Interviewer: The target is a phosphoesterase from Planococcaceae: MKIVVLSDTHGDANLIEQVYEQEQDADAFFHCGDSELAYDDAHFHNMYRVKGNCDFDRNFVDDLLIPIGERSIFMTHGHLYNIKMTLTPLDYKAQETGADIVLFGHSHLLGAEQIGDTLFLNPGSLLLPRGGNPKSYATIEWQANTDEIKVSFLSPTKEKISEHYFSILKK

The starting binder is: MKIKVAPLFKKFWERIKKSMPEETLRKLEEAIKKGESPVKLKDKDGQEYLFEIKNGEIYPQMIIR

A model of the two together, with the target as the first chain:
């Protein structure tokens, strides 16, 4: 299983298309919000997508749970959960929904963190990274019937920035 | 005809379709036929789902907020 995660593209639809075209072996694509595009923009290629604080199309929903294969993914932008201060509200939501993986954005800061049996991932921003981070997106990979998850952060041109391994129990 | 679901969502769909009223399933079938995407539908317990439709297959998502 391979999923691709991007966020905070702030009107640059071509960056979305570029990641989509270079990651064609992925099983699913996730956009964590602040695309500033219409919900039905063709550059999404029907990837999973949520409403960020800069999105105004009412067809975007705020929060989704996507059970895929043997894992469950909770996706939000993060602006409703105080993620710049603490992950505690998101961790509570993950426990409430039974999610193994929580995807978010908003801060434009790439990072991956395990809290208990839950992986929290921010892919950063492809356009406007903060905190000295490079422009980035992420991939998450796992094998069926295993607990190991591999997270990779990548540049817009698919150059590896970093790679991380977690042990996340299925819920 | 049966509703066709994307392979990665087969187990999820098999679980949630049991809670879908016949009228909801009929609305989903009509949306597939008309090419209407996305479509929001509720199960019998009031849980909302977002269905994307791609190449005649549904991609169900659970709306939390």
């Amino acid at each position: 299983m391979k999923i691709v995660v991007l966020s905070d593209t702030h009107g640059d639809a071509n960056l979305i298309e570029q990641v989509y075209e270079q990651e064609q072996d992925a099983d699913a694509f996730f956009h964590c919000g602040d695309s500033e595009l219409a919900y039905d923009d063709a550059h999404f290629h029907n990837m999973y997508r949520v409403k960020g604080n800069c999105d105004f199309d009412r067809n975007f929903v705020d929060d989704l749970l996507i059970p895929i294969g043997e894992r469950s993914i909770f996706m939000t932008h993060g602006h409703l959960y105080n993620i710049k201060m603490t992950l505690t509200p998101l961790d509570y939501k993950a426990q409430e929904t039974g999610a193994d993986i929580v995807l978010f954005g908003h801060s434009h800061l790439l990072g991956a963190e395990q809290i208990g049996d839950t992986l929290f991932l921010n892919p950063g921003s492809l356009l406007l990274p903060r905190g000295g981070n490079p422009k980035s997106y992420a991939t998450i990979e796992w094998q069926a019937n295993t607990d190991e998850i591999k997270v990779s952060f990548l540049s817009p041109t698919k150059e590896k920035i970093s790679e991380h391994y977690f042990s996340i129990l299925k819920k | 005809m049966k509703i066709k679901v994307a392979p990665l969502f087969k187990k999820f769909w098999e679980r949630i379709k049991k809670s879908m009223p016949e009228e909801t399933l009929r609305k989903l079938e009509e949306a597939i036929k008309k090419g209407e995407s996305p479509v929001k539908l509720k199960d019998k317990d009031g849980q909302e789902y977002l269905f994307e439709i791609k190449n005649g297959e549904i991609y169900p998502q659970m709306i939390i907020r």

Designer: All structures and outcomes here are computed predictions, with no experimental confirmation.

Interviewer: What does F12M do in the binder's first helix?

Designer: It is predicted to be very damaging. Binder Phe12 rests against target Pro67, and with methionine the binder cannot be placed reliably. Aromatic rings stack well on proline, which a flexible chain may not reproduce.

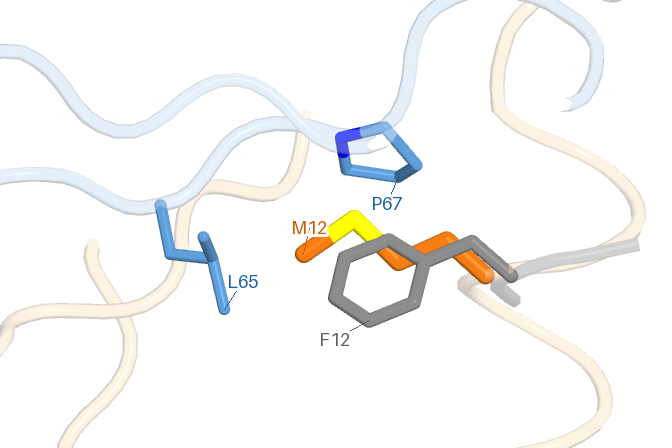
F12M beside target Leu65 and Pro67, with the old side chain gray, the new one orange and target residues blue. The close-ups each come from a single predicted structure, whose polar contacts are dashed; only those that persist from model to model count as bonds in the text.

Interviewer: And E52Y, on the second strand?

Designer: It comes out about level, so the starting design remains the current lead. Binder Glu52 hydrogen-bonds to target Tyr39 and forms a salt bridge with target Arg49. Tyrosine hydrogen-bonds to both and leans on target Tyr48, perhaps offsetting the lost charge pair.

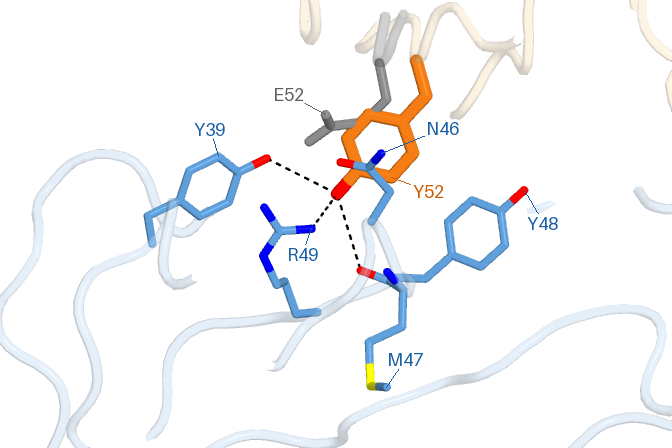
E52Y near target Tyr39, Tyr48 and Arg49.

Interviewer: What about L50Y+I64F+R65W?

Designer: That variant falls far behind in the prediction, with no dependable binding mode. The binder's terminal Ile64 and Arg65 make backbone hydrogen bonds to target Asp63, while the isoleucine nestles against target Leu65, Phe74 and Thr97. Bulky rings may crowd this region, though no single mutation can be blamed.

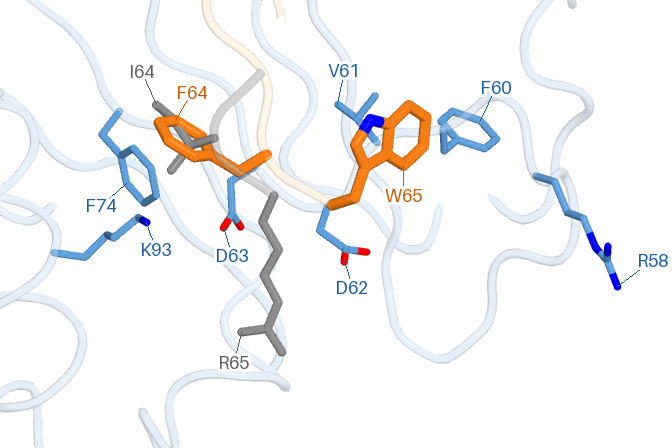
I64F and R65W near target Asp62, Asp63 and Phe74.

Interviewer: How does L50Y+K54G fare?

Designer: It is a poorer predicted binder. On the binder's second strand, Leu50 only grazes target Tyr39, whereas tyrosine meets target Tyr39 and Val61 and hydrogen-bonds to the target's Asn59 backbone. Glycine loses a faint contact with target Asn46 and might loosen the strand.

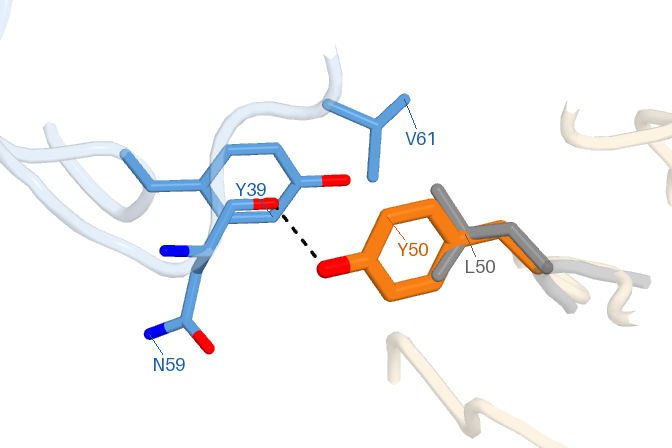
L50Y with target Tyr39, Asn59 and Val61.

Interviewer: And L50S+E52D, on that same strand?

Designer: This pair outperforms in silico and becomes the current lead. Binder Ser50 only brushes target Tyr39, while the shorter aspartate keeps both polar links and also presses against that ring. Binder Pro38 and Lys40 gain contacts with target Asn59, and binder Tyr59 with target Asn46, suggesting a closer fit, although binder Leu8 loses its backbone bond to target Gly69.

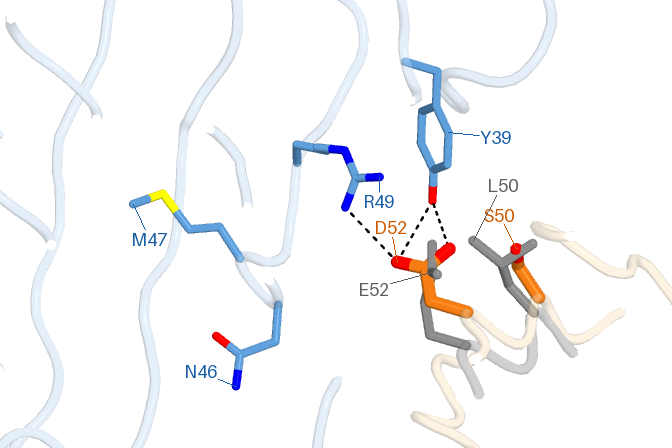
L50S and E52D near target Tyr39 and Arg49.

Interviewer: What happens with F9W+I63Y?

Designer: It is expected to be a much weaker binder. In the lead, the binder's loop residue Phe9 lies against target Tyr48, Ile66 and Ile68, and its Ile63 against target Val61. The variant has no reliable placement, possibly because one or both replacements are too large.

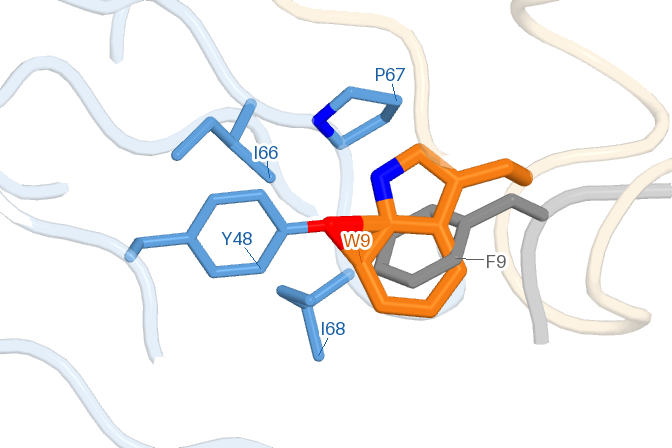
F9W among target Tyr48, Ile66 and Ile68.

Interviewer: How about D52Q+K54H+P60Y?

Designer: It underperforms badly in silico, and its docking is uncertain. Neutral glutamine cannot keep the salt bridge to target Arg49. Histidine also replaces a lysine lying against target His45, and tyrosine a proline skimming target Tyr48, so the cause stays open.

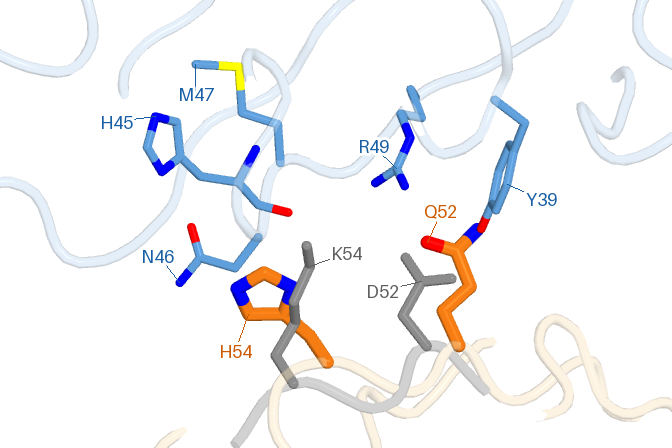
D52Q and K54H near target Tyr39, His45 and Arg49.

Interviewer: What does D52E do alone?

Designer: It comes out far behind in the prediction. Glutamate retains the bonds to target Tyr39 and Arg49 but no longer presses on the tyrosine, and binder Pro38 and Tyr59 lose their contacts with target Asn59 and Asn46. In this background, the shorter acid may let the surfaces sit closer.

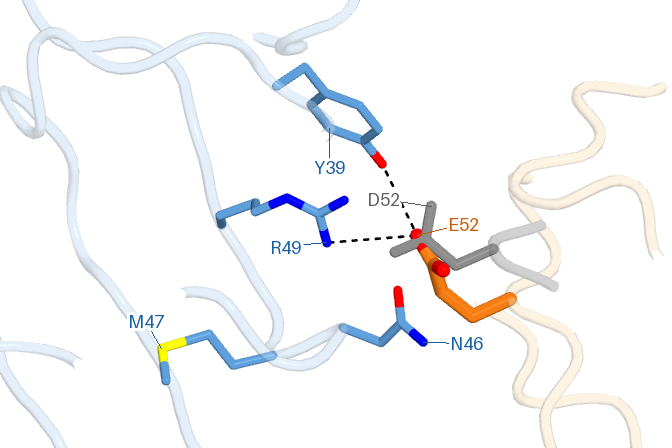
D52E with target Tyr39, Asn46 and Arg49.

Interviewer: And P60L+I63H+I64L, toward the binder's C-terminus?

Designer: That is a far poorer predicted binder, with no trustworthy complex. It swaps out a proline near target Tyr48, puts a polar ring where isoleucine meets target Val61, and reshapes the side chain facing target Leu65 and Phe74. Any of these could disturb the fit.

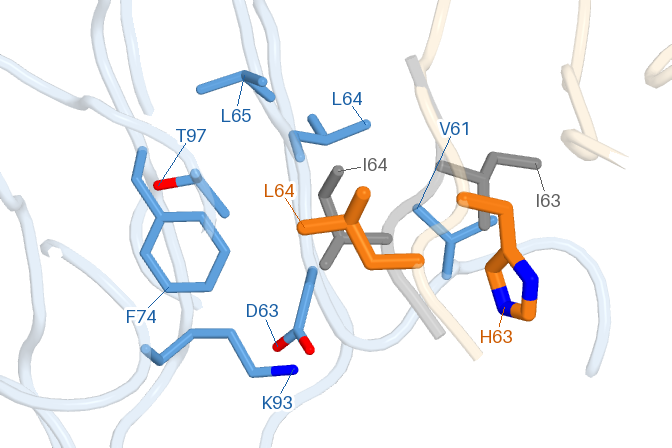
I63H and I64L near target Val61, Leu65 and Phe74.

Interviewer: What about Q61V+I63N, on the third strand?

Designer: The pair is predicted to be severely damaging, leaving the binder's position unresolved. Binder Gln61 lies across target Tyr48 and Leu64, and binder Ile63 against target Val61. Shortening one and making the other polar may weaken that packing.

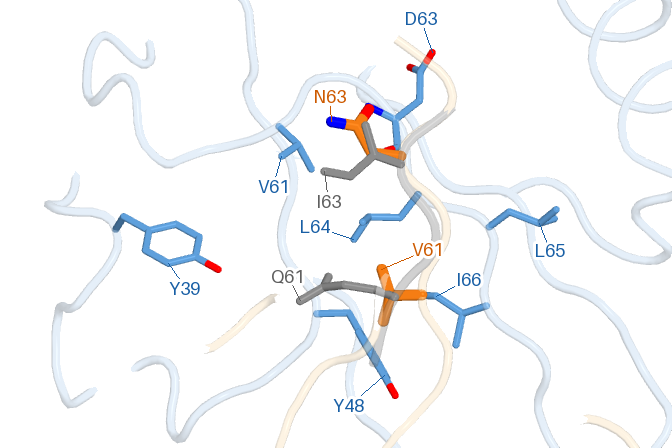
Q61V and I63N near target Tyr48, Val61 and Leu64.

Interviewer: And Q61V by itself?

Designer: It too is expected to be a much weaker binder, although a complex is modelled. Valine touches target Tyr48 and Ile66 but loses target Leu64, and binder Arg65 moves its backbone bonding from target Lys93 to Asp62 and Asp63. Valine usually suits strands, so glutamine's reach or polarity probably matters here.

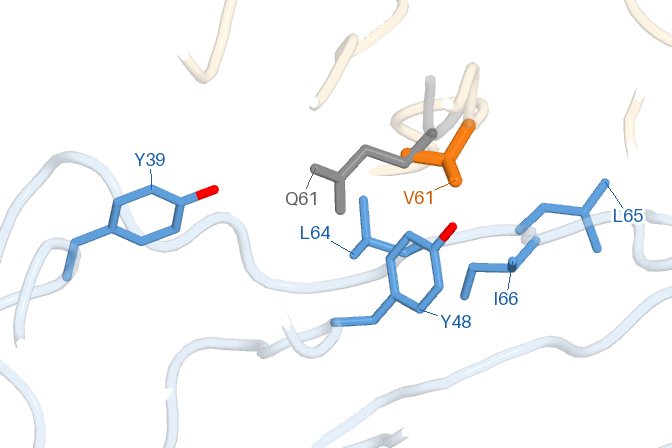
Q61V with target Tyr48, Leu64 and Ile66.

Interviewer: How does F9H+K33E+D52E do?

Designer: It comes out ahead in the prediction, and all three mutations carry forward. Binder His9 keeps a ring against target Tyr48 and trades phenylalanine's isoleucine contacts for hydrogen bonds to that tyrosine and the target's Pro67 backbone. Binder position 33, in the second helix, has no lasting contact before or after. Binder Glu52 holds target Tyr39 and Arg49 and adds Asn46. Since D52E alone does poorly, the histidine is a plausible but unisolated cause.

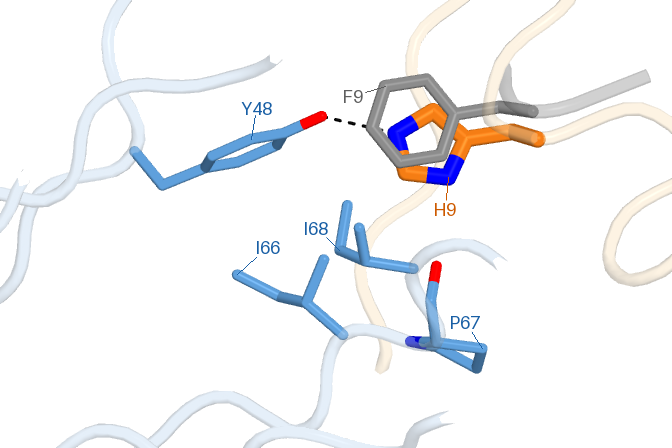
F9H beside target Tyr48, Ile66 and Pro67.

Interviewer: What follows from H9M+R65N?

Designer: It heavily underperforms the current lead in silico. Methionine loses both of histidine's hydrogen bonds and only skims that patch, and binder Gln61 leaves target Ile66. Asparagine keeps the backbone bonds to target Asp62 and Asp63 but gives up contact with target Leu80. Either mutation could contribute.

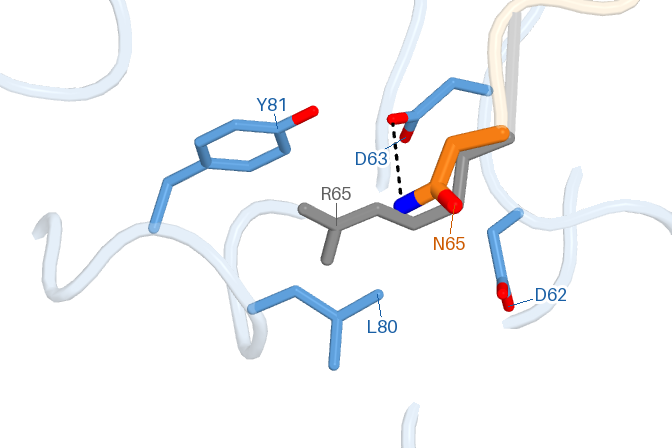
R65N near target Asp62, Asp63 and Leu80.

Interviewer: And F12W+P38L?

Designer: It is predicted to be tolerated, with no clear gain, so the lead stands. Tryptophan still covers target Pro67, consistent with a preference for rings there. In a binder loop, Leu38 keeps target Tyr39 and adds target Asn59, while binder Glu52 loses its hold on target Tyr39 and Asn46. These changes may cancel.

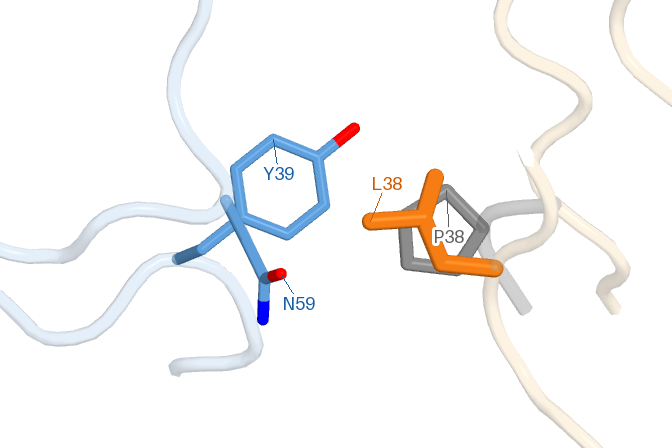
P38L beside target Tyr39 and Asn59.

Interviewer: What about F12Q+K40G+I64R?

Designer: This is a much poorer predicted binder, without a credible docked structure. It removes the ring on target Pro67, puts glycine in the binder's first strand where lysine lightly meets target Arg58, Asn59 and Val61, and brings a charge toward hydrophobic target Leu65 and Phe74. Each is a possible cost.

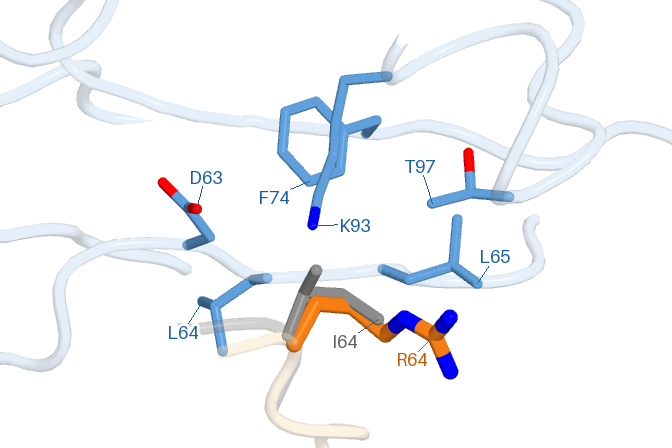
I64R near target Leu65, Phe74 and Lys93.

Interviewer: How does H9S+F12Q+E52L turn out?

Designer: It comes out behind in the prediction, and the binder shifts. Serine loses histidine's hydrogen bonds and meets target Glu70, while glutamine stays on target Pro67 and bonds to the backbone of target Glu70 and Arg71. Leucine touches target Tyr39 but cannot pair with target Arg49. The new contacts apparently fail to compensate.

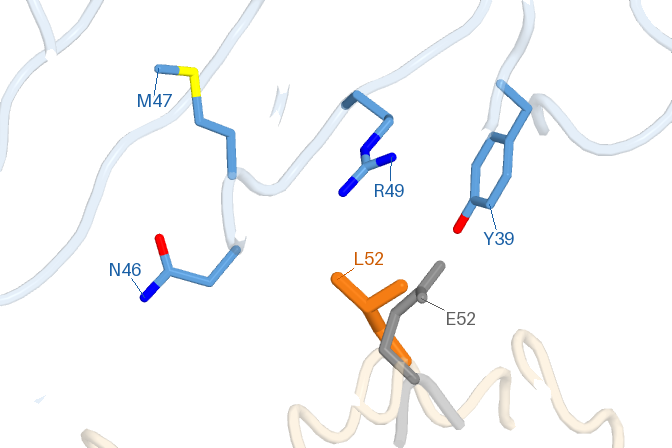
E52L with target Tyr39 and Arg49.

Interviewer: And S50L?

Designer: It is expected to be a stronger binder and becomes the current lead. Where serine only grazes target Tyr39, the restored leucine reaches target Leu64, a hydrophobic pairing that may explain the gain. Binder Leu8 also picks up target Asp27, and binder Arg65 exchanges target Asp62 for Lys93. Serine's earlier success comes together with Asp52, so context may matter.

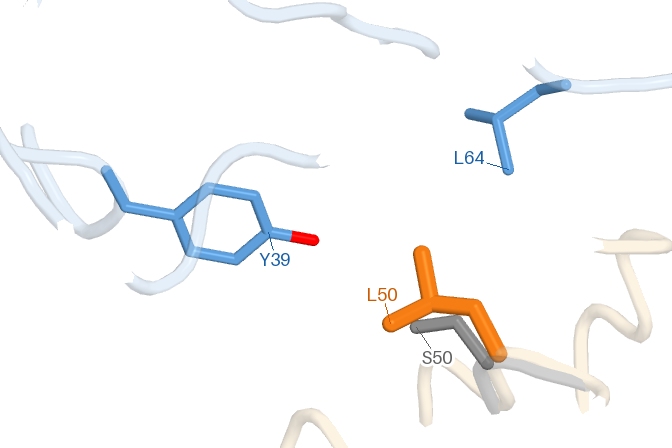
S50L beside target Tyr39 and Leu64.

Interviewer: What does H9N+E52L+I63L do?

Designer: It is predicted to be highly damaging. Asparagine keeps the hydrogen bond to target Tyr48 but loses the ring packing and the bond to target Pro67. Binder Leu52 forfeits the polar links to target Tyr39 and Arg49. Binder Leu63 settles on target Val61, yet its neighbour Ile64 loses the backbone bond to target Asp63. These effects cannot be separated.

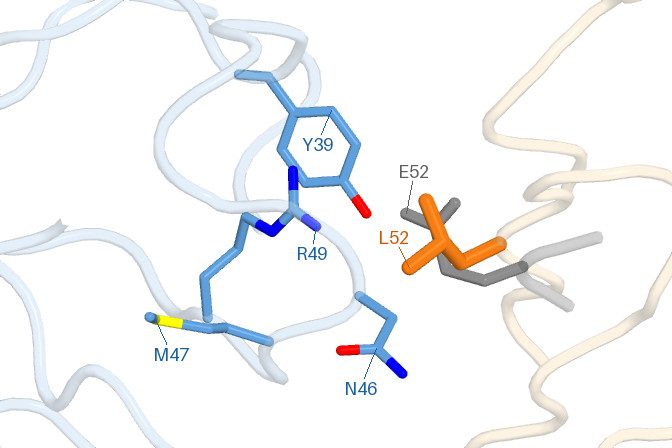
E52L near target Tyr39, Asn46 and Arg49.

Interviewer: Which design is best overall?

Designer: The lead after S50L: MKIKVAPLHKKFWERIKKSMPEETLRKLEEAIEKGESPVKLKDKDGQEYLFEIKNGEIYPQMIIR

It comes out far ahead of the start in the prediction, with a confidently modelled interface. Binder positions 50 and 52 are back to their original residues, so the net change is F9H+K33E.

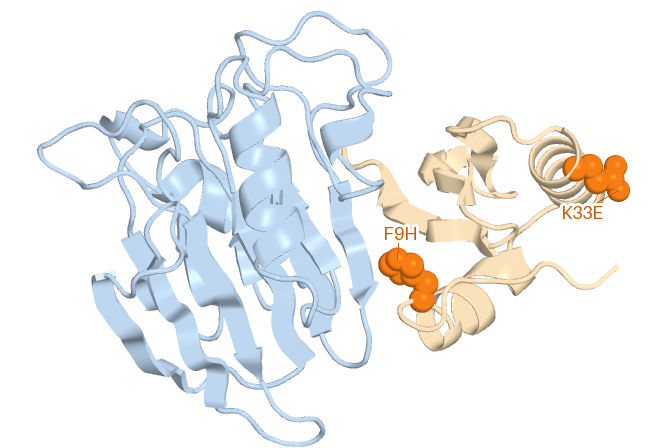
The final complex, with the target pale blue, the binder pale orange and side chains differing from the start as orange spheres.

Interviewer: So what does this target want from a binder?

Designer: The predictions favor backbone pairing from binder Met62 and Ile64 to target Leu65 and Asp63, with the isoleucine tucked against target Phe74 and binder Gln61 spanning target Tyr48, Leu64 and Ile66. Nearby, they favor binder Leu8 against target Ile68, a hydrogen-bonding ring such as histidine at binder position 9, and an aromatic at 12 over target Pro67.

Binder position 52 appears to need a polar partner for target Tyr39 and Arg49. An acid or tyrosine can serve, and the best acid length may depend on the surrounding sequence. With binder His9 and Glu52 present, leucine is preferred to serine at 50.

The predictions argue directly against methionine at 12 and valine at 61. Every variant altering binder Ile63 or Ile64, or putting glycine into a strand, also falls behind, though always alongside other mutations, so those warnings are less certain.